Client: The target is a putative LysR family transcriptional regulator from Micrococcales.

Its sequence: MARLAPQLRALEALAAQGGHMTRAAEALGIPQSSMSRRIQALEDHLGVPLLVHVGRTVELTPLALSLSRQLRGPLHELRHALDAAASTADPEGGTVRFGIPLTMGTGVLPDIIAGFHRQNPLVSLHLKQAHGQQLARDVAAGSLDLAVLIPPPAGVEHTVIGRQEIRAVLPPSHRLASRKALRVSELRGEAFIANPPEYTLRALVDSMCLKAGFEPSVAIEVTEFSLIRRLVQIGLGIALLPAGEVPQPGLAEIPLLPPAFREVALAWGPTARTPPAQRLLAFVRAAFRDAA

The starting minibinder: SREFFEFMLSLVERVGDPDDDNDRELRRHIELFISGEANGMTQVLFIAHGVRFVRAHADKLSPEEQIRARLGIGDVYFN

Predicted complex (target, then binder):
Amino acid sequence: MARLAPQLRALEALAAQGGHMTRAAEALGIPQSSMSRRIQALEDHLGVPLLVHVGRTVELTPLALSLSRQLRGPLHELRHALDAAASTADPEGGTVRFGIPLTMGTGVLPDIIAGFHRQNPLVSLHLKQAHGQQLARDVAAGSLDLAVLIPPPAGVEHTVIGRQEIRAVLPPSHRLASRKALRVSELRGEAFIANPPEYTLRALVDSMCLKAGFEPSVAIEVTEFSLIRRLVQIGLGIALLPAGEVPQPGLAEIPLLPPAFREVALAWGPTARTPPAQRLLAFVRAAFRDAA
Amino acid sequence: SREFFEFMLSLVERVGDPDDDNDRELRRHIELFISGEANGMTQVLFIAHGVRFVRAHADKLSPEEQIRARLGIGDVYFN
Repeated sequence: MARLAPQLRALEALAAQGGHMTRAAEALGIPQSSMSRRIQALEDHLGVPLLVHVGRTVELTPLALSLSRQLRGPLHELRHALDAAASTADPEGGTVRFGIPLTMGTGVLPDIIAGFHRQNPLVSLHLKQAHGQQLARDVAAGSLDLAVLIPPPAGVEHTVIGRQEIRAVLPPSHRLASRKALRVSELRGEAFIANPPEYTLRALVDSMCLKAGFEPSVAIEVTEFSLIRRLVQIGLGIALLPAGEVPQPGLAEIPLLPPAFREVALAWGPTARTPPAQRLLAFVRAAFRDAA
Repeated sequence: SREFFEFMLSLVERVGDPDDDNDRELRRHIELFISGEANGMTQVLFIAHGVRFVRAHADKLSPEEQIRARLGIGDVYFN
């Protein structure tokens, strides 16, 4: 009898990849043929189709999408609860799912993760790097135990652990590039490169400019901070961004007057009650306190 | 096993909310298992509704009841 768990994990992975069989197989680390067999086995078990051919492509049926949405939270909670039982039998081990923001992948947070792993070598640490909205949803749903979030989330338990400075990012040829600090009002009339309007950093940028007496003229909208910095280097505009963890050649990153900050939060969800999750939570809090 | 589903039914009868969609569906799934009429869809939906039930009523369930429920749901999921 084919086991249900691999079949449901296959459905979960396929739904997460928009029905793309090869990407879903890669996400699970299995051959595409095994992925296909698991989906077929699930169709046979349920007695209903989960896939439909649309031209040359394959799409999930409405039933498959509905089922995947119903199962996502409960399956994550069940796996975490069973991992917690295993951790109780061996309190030094277990699994922790930890979210990290895209802006902290090269600095103190990787060092903290390395330190935790050295002190807790039996803990299986599963990392996800994503935008804050996705991480906050994952924590609330139980697919992540905890995450570092910028800014602090609404509707998720959290504590503020630090701050992220906002700086002006200018090409080195810019008239203000040699300044030790500048006021946002001095950026009036500049061509801005910014996040789309639905992003929290964009709301902060718009607010700072409004307080300084102007609306920013946004010439280019970009989601990824490294691309924004590249476009500034090329001379297509300027930006207000979180300070880089490492100085980047070919850019001027100038502090603001008055200084502007975003709060950094450590958030946790309903699955963070296991001993290894609690150890990681305490470790991260202590490390950020000590780094201050 | 039949014993596990009877245990789950006793929990639903004691702490379940008959006006809550999840608890009503969970009861229906359990009854289909006990009567021998459960199918593959019943099995999959039981897992989802069972996990939500234990989470929603954790404050009304003993630690032993929570563990037994979660382990039994886990057996359905893995076996």

Consultant: All the structures and effects we discuss are computed predictions, unverified by measurement.

Client: The binder's N79, in a loop, only grazes target M1. Which direction does predicted binding move with N79L?

Consultant: Nowhere; it stays about flat, so the starting design remains the current lead. L79 makes a backbone-to-backbone hydrogen bond with target L4, with no evident benefit.

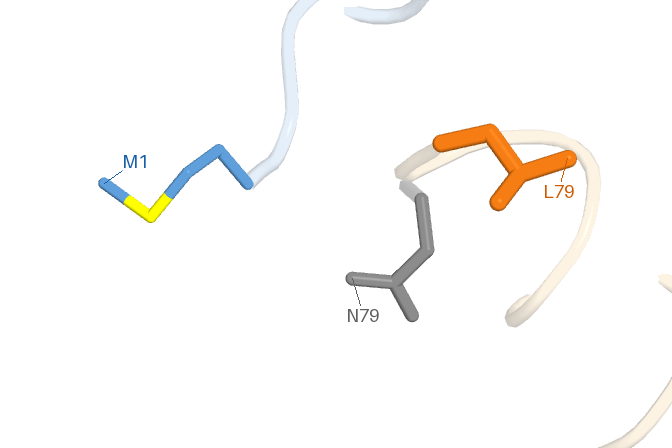
N79L beside target M1, with the old side chain gray, the new one orange and target residues blue. Only one of the repeated predictions is pictured each time, with dashes for its possible hydrogen bonds; the description keeps to bonds found in a majority of the models.

Client: On binder helix 3, R52 rests against target P74 and hydrogen-bonds to the backbone of Q70. If I introduce R52Y, does predicted binding go down?

Consultant: Yes, it drops. Y52 finds no lasting contact with the target, perhaps because a rigid ring cannot bend toward this surface as a flexible chain can.

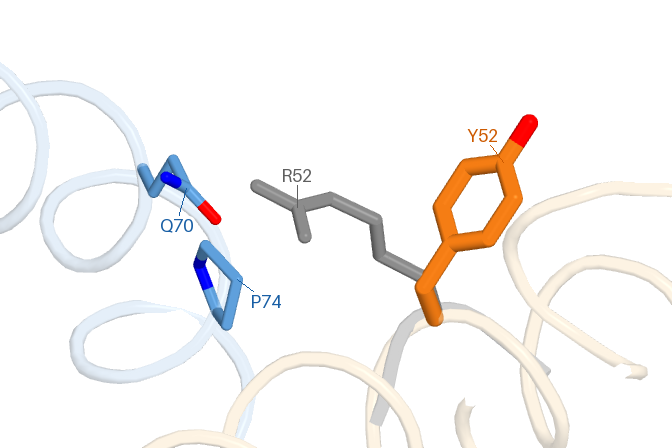
R52Y with target Q70 and P74.

Client: Binder M41 lies against target L46 and L67. Binder Y77, on helix 4, nestles among target A5, L8, L75 and L78, and hydrogen-bonds to R79 and, backbone to backbone, to A5. After M41D and Y77K, is modelled binding lower?

Consultant: Yes, far lower, and the mutant has no reliable bound position. Both swaps put charges against leucines, where shedding water is probably costly, but their effects cannot be separated.

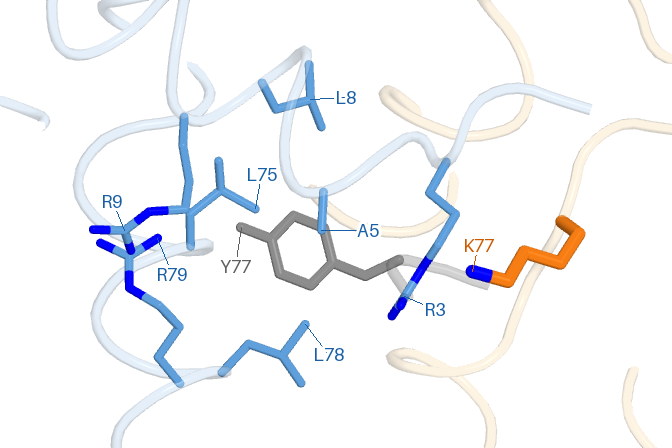
Y77K, overlaid on the earlier design's pose, with target A5, L8, L75, L78 and R79.

Client: Binder G74, on helix 4, skims target L78 and L82, a turn from Y77 in its leucine pocket. Does G74N with Y77F strengthen the binder's predicted hold?

Consultant: No, it gets much weaker, and no dependable arrangement emerges. Asparagine may crowd the target's leucines, while phenylalanine lacks the hydroxyl for bonding to target R79. Either could contribute.

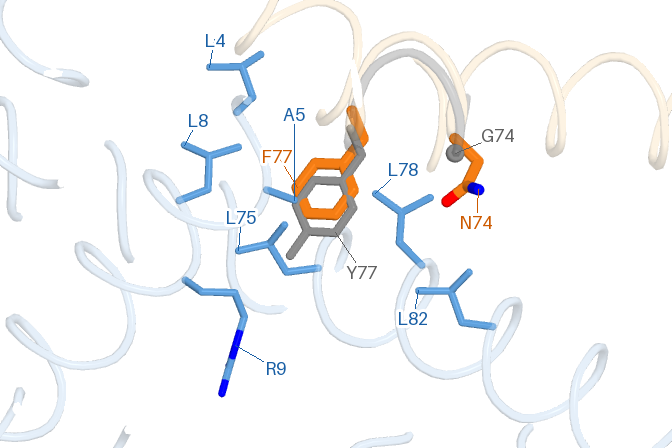
G74N and Y77F with target A5, L8, L75, L78 and L82.

Client: Also on binder helix 4, R70 brushes target L78, A81 and L82, while binder F78 sits against target A5 and L82 and makes a backbone hydrogen bond to R3. Which way does computed binding move with R70Y and F78V?

Consultant: Upward, and this mutant becomes the current lead. Y70 settles onto target A81, while V78 only skims target R3 and A5. Binder Q43 loses its contact with target L4, and binder Y77 its bond to target R79. A ring covering the small, nonpolar alanine may outweigh those losses, though this pair alone cannot assign credit.

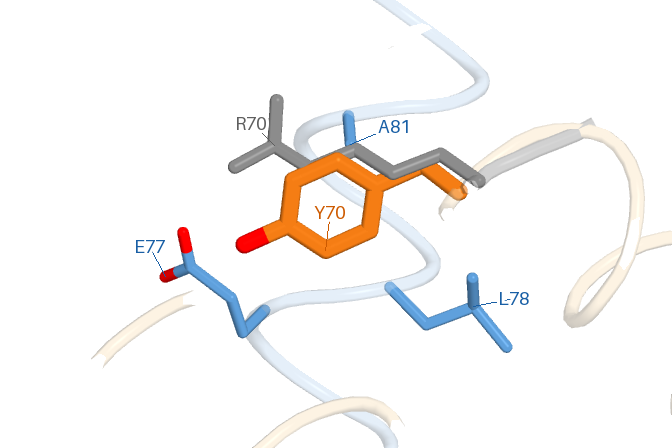
R70Y with target E77, L78 and A81.

Client: So if I introduce V78N, replacing that valine and its faint contact with target R3 and A5, does predicted binding go down?

Consultant: No, it goes up, and the current lead now carries Y70 and N78. The asparagine only brushes target R3, A5 and L82, so its contacts don't explain the gain. It may suit the helix's end better than valine, which branches close to the backbone.

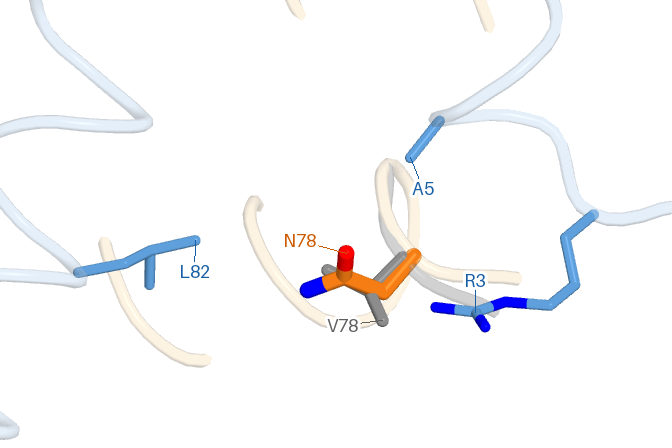
V78N with target R3, A5 and L82.

Client: In the current lead, binder R52 meets target Q70 and P74, and binder Y77 again bonds to target R79. After R52L and Y77F, is binding expected to fall?

Consultant: Yes, it falls. L52 keeps target P74, and F77 keeps the pocket contacts and the backbone bond to target A5. The hydrogen bonds to target Q70 and R79 both disappear, and either loss could matter.

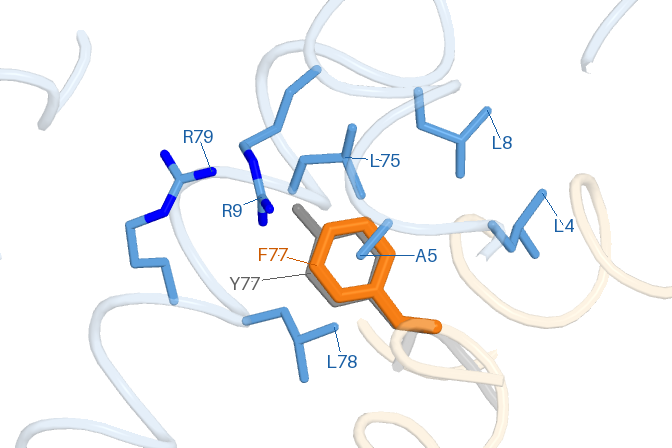
Y77F with target A5, L8, L75, L78 and R79.

Client: Binder R55, on helix 3, forms a salt bridge with target E77, and binder G74 lies just within reach of target L78 and L82. Do R55P and G74D strengthen the modelled grip?

Consultant: No, it gets far weaker. P55 has no stable target contact, D74 presses on both leucines, and binder Y70 now reaches target L78. Proline removes the salt bridge and may distort the helix, while aspartate puts a charge against a nonpolar patch. Both are plausible causes.

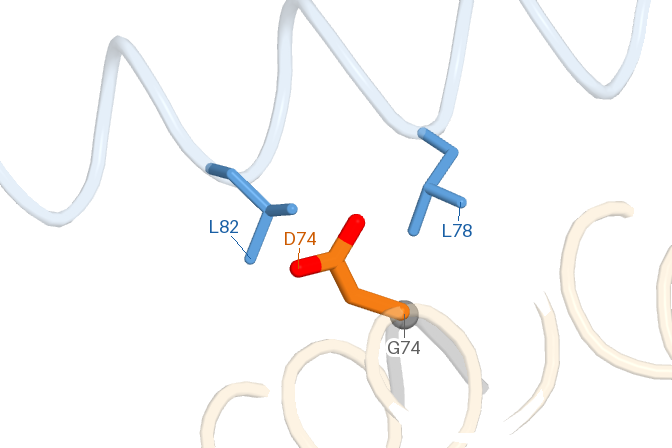
G74D with target L78 and L82.

Client: Binder A48, on helix 3, touches target P74, and binder Y77 fills the pocket by target L8, L75 and L78. Which direction does predicted binding take with A48R and Y77R?

Consultant: Steeply downward, with no trustworthy placement on the target. Each swap brings a long, charged side chain to a largely nonpolar spot, so either may be responsible.

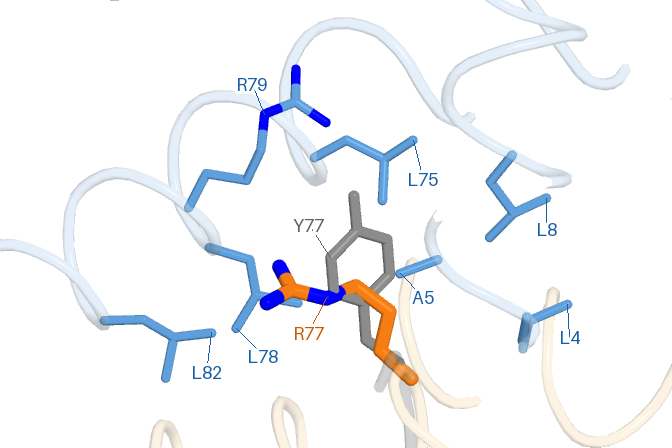
Y77R, overlaid on the earlier design's pose, with target A5, L8, L75, L78 and R79.

Client: Binder M41 touches target L46 and L67, and binder Y77 bonds to target A5 and R79 from its pocket. If I introduce M41L and Y77L, does computed binding go down?

Consultant: Yes, it drops. L41 keeps methionine's partners, and binder L45 gains contact with target L67. L77 touches target L4, A5, L75 and L78, but loses L8 and the hydrogen bonds. That points toward position 77, without isolating it.

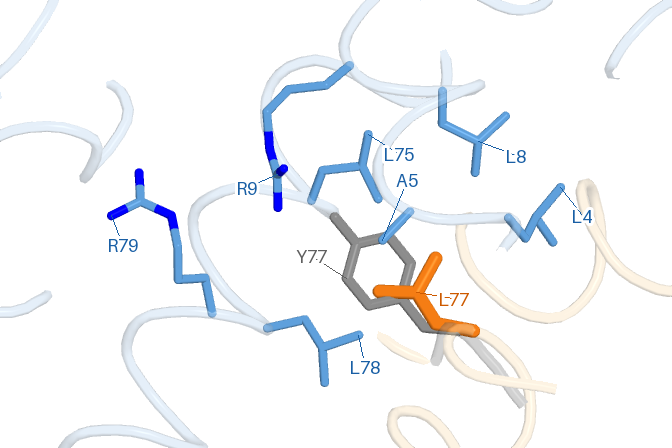
Y77L with target L4, A5, L8, L75, L78 and R79.

Client: Binder V51, on helix 3, fits against target P74, E77 and L78, sharing that leucine with binder Y77. After V51F and Y77Q, is predicted binding lower?

Consultant: Yes, much lower, and the complex has no convincing arrangement. Phenylalanine may overfill valine's space, and glutamine cannot supply tyrosine's broad aromatic surface. The share of each is unknown.

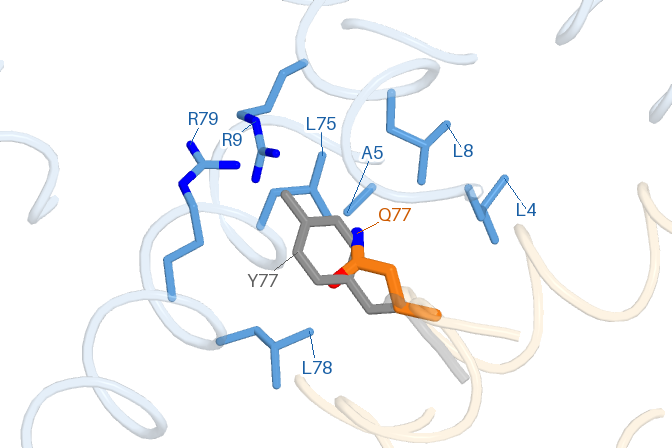
Y77Q, overlaid on the earlier design's pose, with target A5, L8, L75, L78 and R79.

Client: Back at the binder's alanine against target P74, does A48V strengthen the predicted hold?

Consultant: No, it stays roughly where it was, so alanine remains. The valine reaches target Q70 and L71 as well as P74, but binder R52 loses its contacts with Q70 and P74. The gains and losses may cancel.

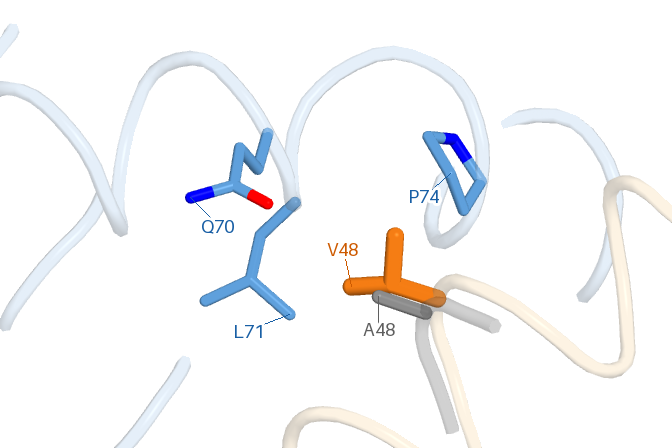
A48V with target Q70, L71 and P74.

Client: Binder L71, on helix 4, has only glancing contact with target L82 and A85. Which way does modelled binding move with L71W?

Consultant: Downward. W71 does rest against target A85, so the contacts don't explain the drop. The bulky ring might sit awkwardly within the binder itself.

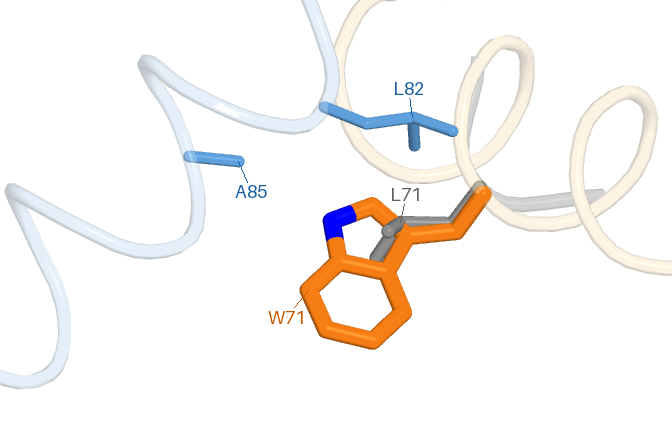
L71W with target L82 and A85.

Client: Binder G40, on helix 3, grazes target H45 and L46, as binder G74 does target L78 and L82. If I introduce G40F and G74W, does predicted binding go down?

Consultant: Yes, sharply. F40 spreads over target A2, L4, Q7, L42, H45 and L46. W74 meets target L78 and L82, and binder Y70 also reaches L78. But binder Q43 loses its hydrogen bond to target H45, and binder V44 loses target L4 and L46. One or both rings probably wedge apart surfaces that fit closely around glycine.

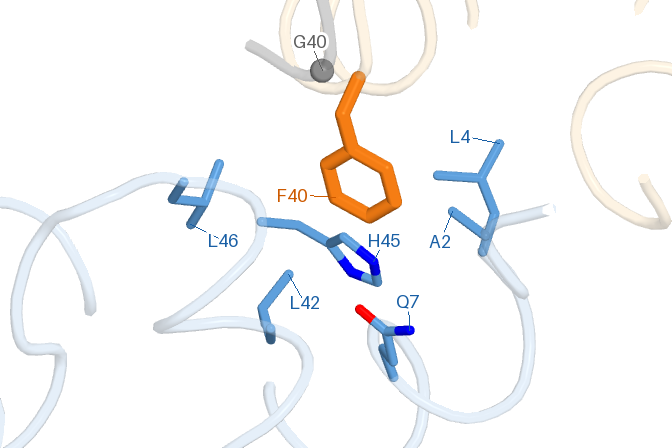
G40F with target A2, L4, Q7, L42, H45 and L46.

Client: After A48R alone, replacing the binder's small contact with target P74, is binding expected to fall?

Consultant: Yes, a long way. R48 leaves P74 to lie against target Q70 and hydrogen-bond to it. Binder R52 loses its own bond to Q70, and binder V44 loses target L8. Since valine is tolerated here, arginine's length or charge probably upsets the neighbouring fit.

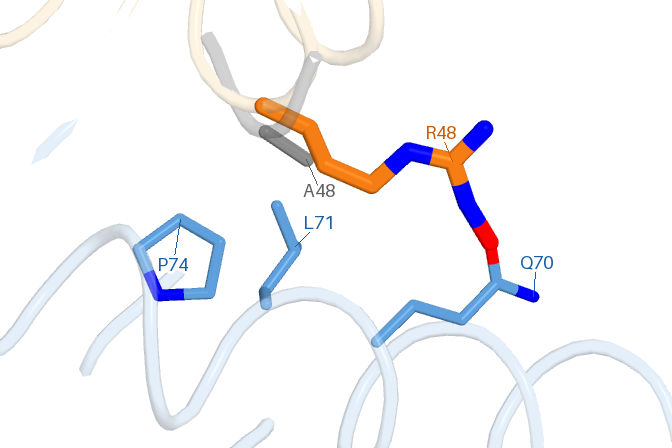
A48R with target Q70, L71 and P74.

Client: Binder R52 leans on target P74 and bonds to the Q70 backbone. Does R52L by itself strengthen computed binding?

Consultant: No, it stays about level, and the current lead keeps arginine. L52 retains the P74 contact that tyrosine loses, so that contact seems more useful than the hydrogen bond. This also implicates Y77F in the drop with R52L and Y77F together, probably through the missing bond to target R79.

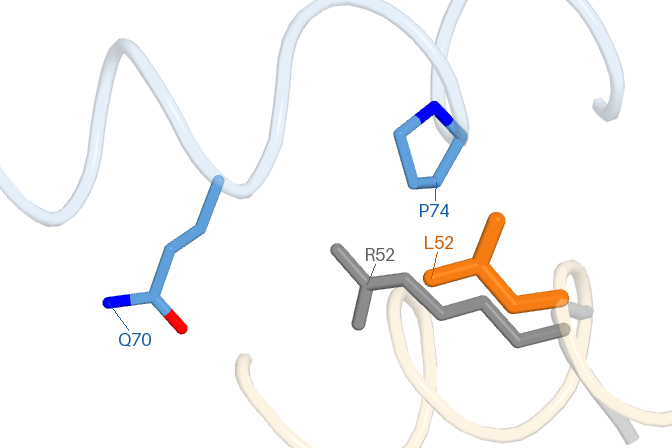
R52L with target Q70 and P74.

Client: Binder N78 lightly touches target R3, A5 and L82. Which direction does predicted binding move with N78F?

Consultant: Nowhere much, so asparagine stays. The restored phenylalanine lies against target A5 and L82 with no clear advantage. This mutant differs from the start only by R70Y, which suggests that swap supplies most of the overall gain.

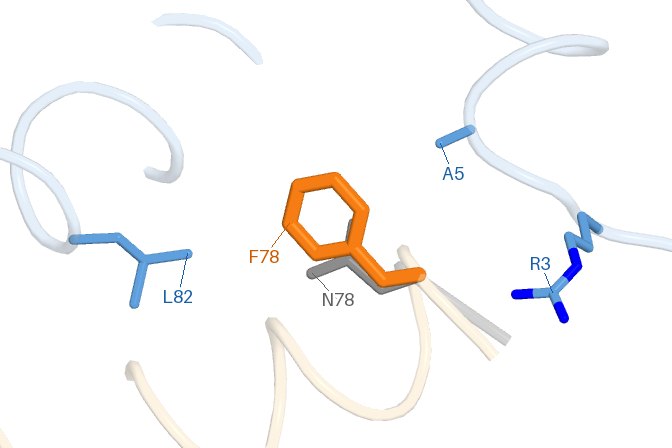
N78F with target R3, A5 and L82.

Client: Which design comes out best overall?

Consultant: The current lead, carrying R70Y and F78N relative to the start. It is predicted to bind better than the starting design, with a confidently modelled interface.

Its sequence: SREFFEFMLSLVERVGDPDDDNDRELRRHIELFISGEANGMTQVLFIAHGVRFVRAHADKLSPEEQIRAYLGIGDVYNN

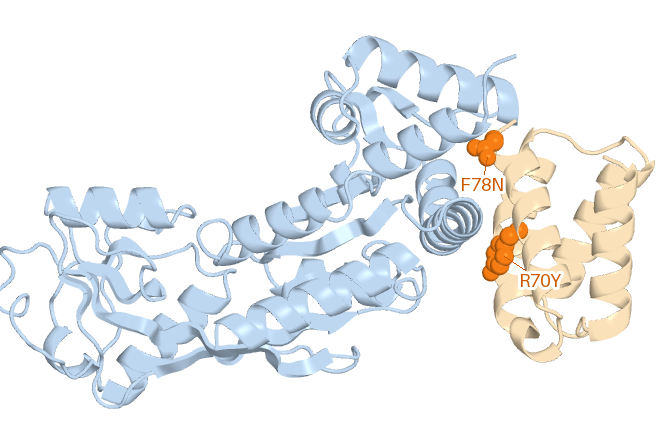
The final complex, with the target pale blue, the binder pale orange and the changed side chains, Y70 and N78, as orange spheres.

Client: What does this target want from a binder?

Consultant: The predictions favor a close, mostly nonpolar fit from two helices. On binder helix 3, that means medium-sized hydrophobic side chains: M41 against target L46 and L67, V44 among target L4, L8, L46 and L71, and V51 against target P74, E77 and L78. Binder position 48 suits a small residue, alanine or valine, and position 52 suits arginine or leucine resting on target P74. Polar support comes from binder Q43 bonding to target H45 and binder R55 pairing with target E77.

On binder helix 4, they favor tyrosine at 77, with its ring among the target's leucines and its hydroxyl available to target R79. Binder I73 covers target L78, binder Y70 covers target A81, and binder position 78 does better with asparagine or phenylalanine than with valine.

They argue against arginine at binder position 48, tyrosine at 52 and tryptophan at 71. With less certainty, since these swaps come in pairs, they also discourage charges against the leucine patches, proline at 55, and larger residues in place of G40, V51 or G74. Extra contact alone does not improve predicted binding, especially when it displaces contacts already there.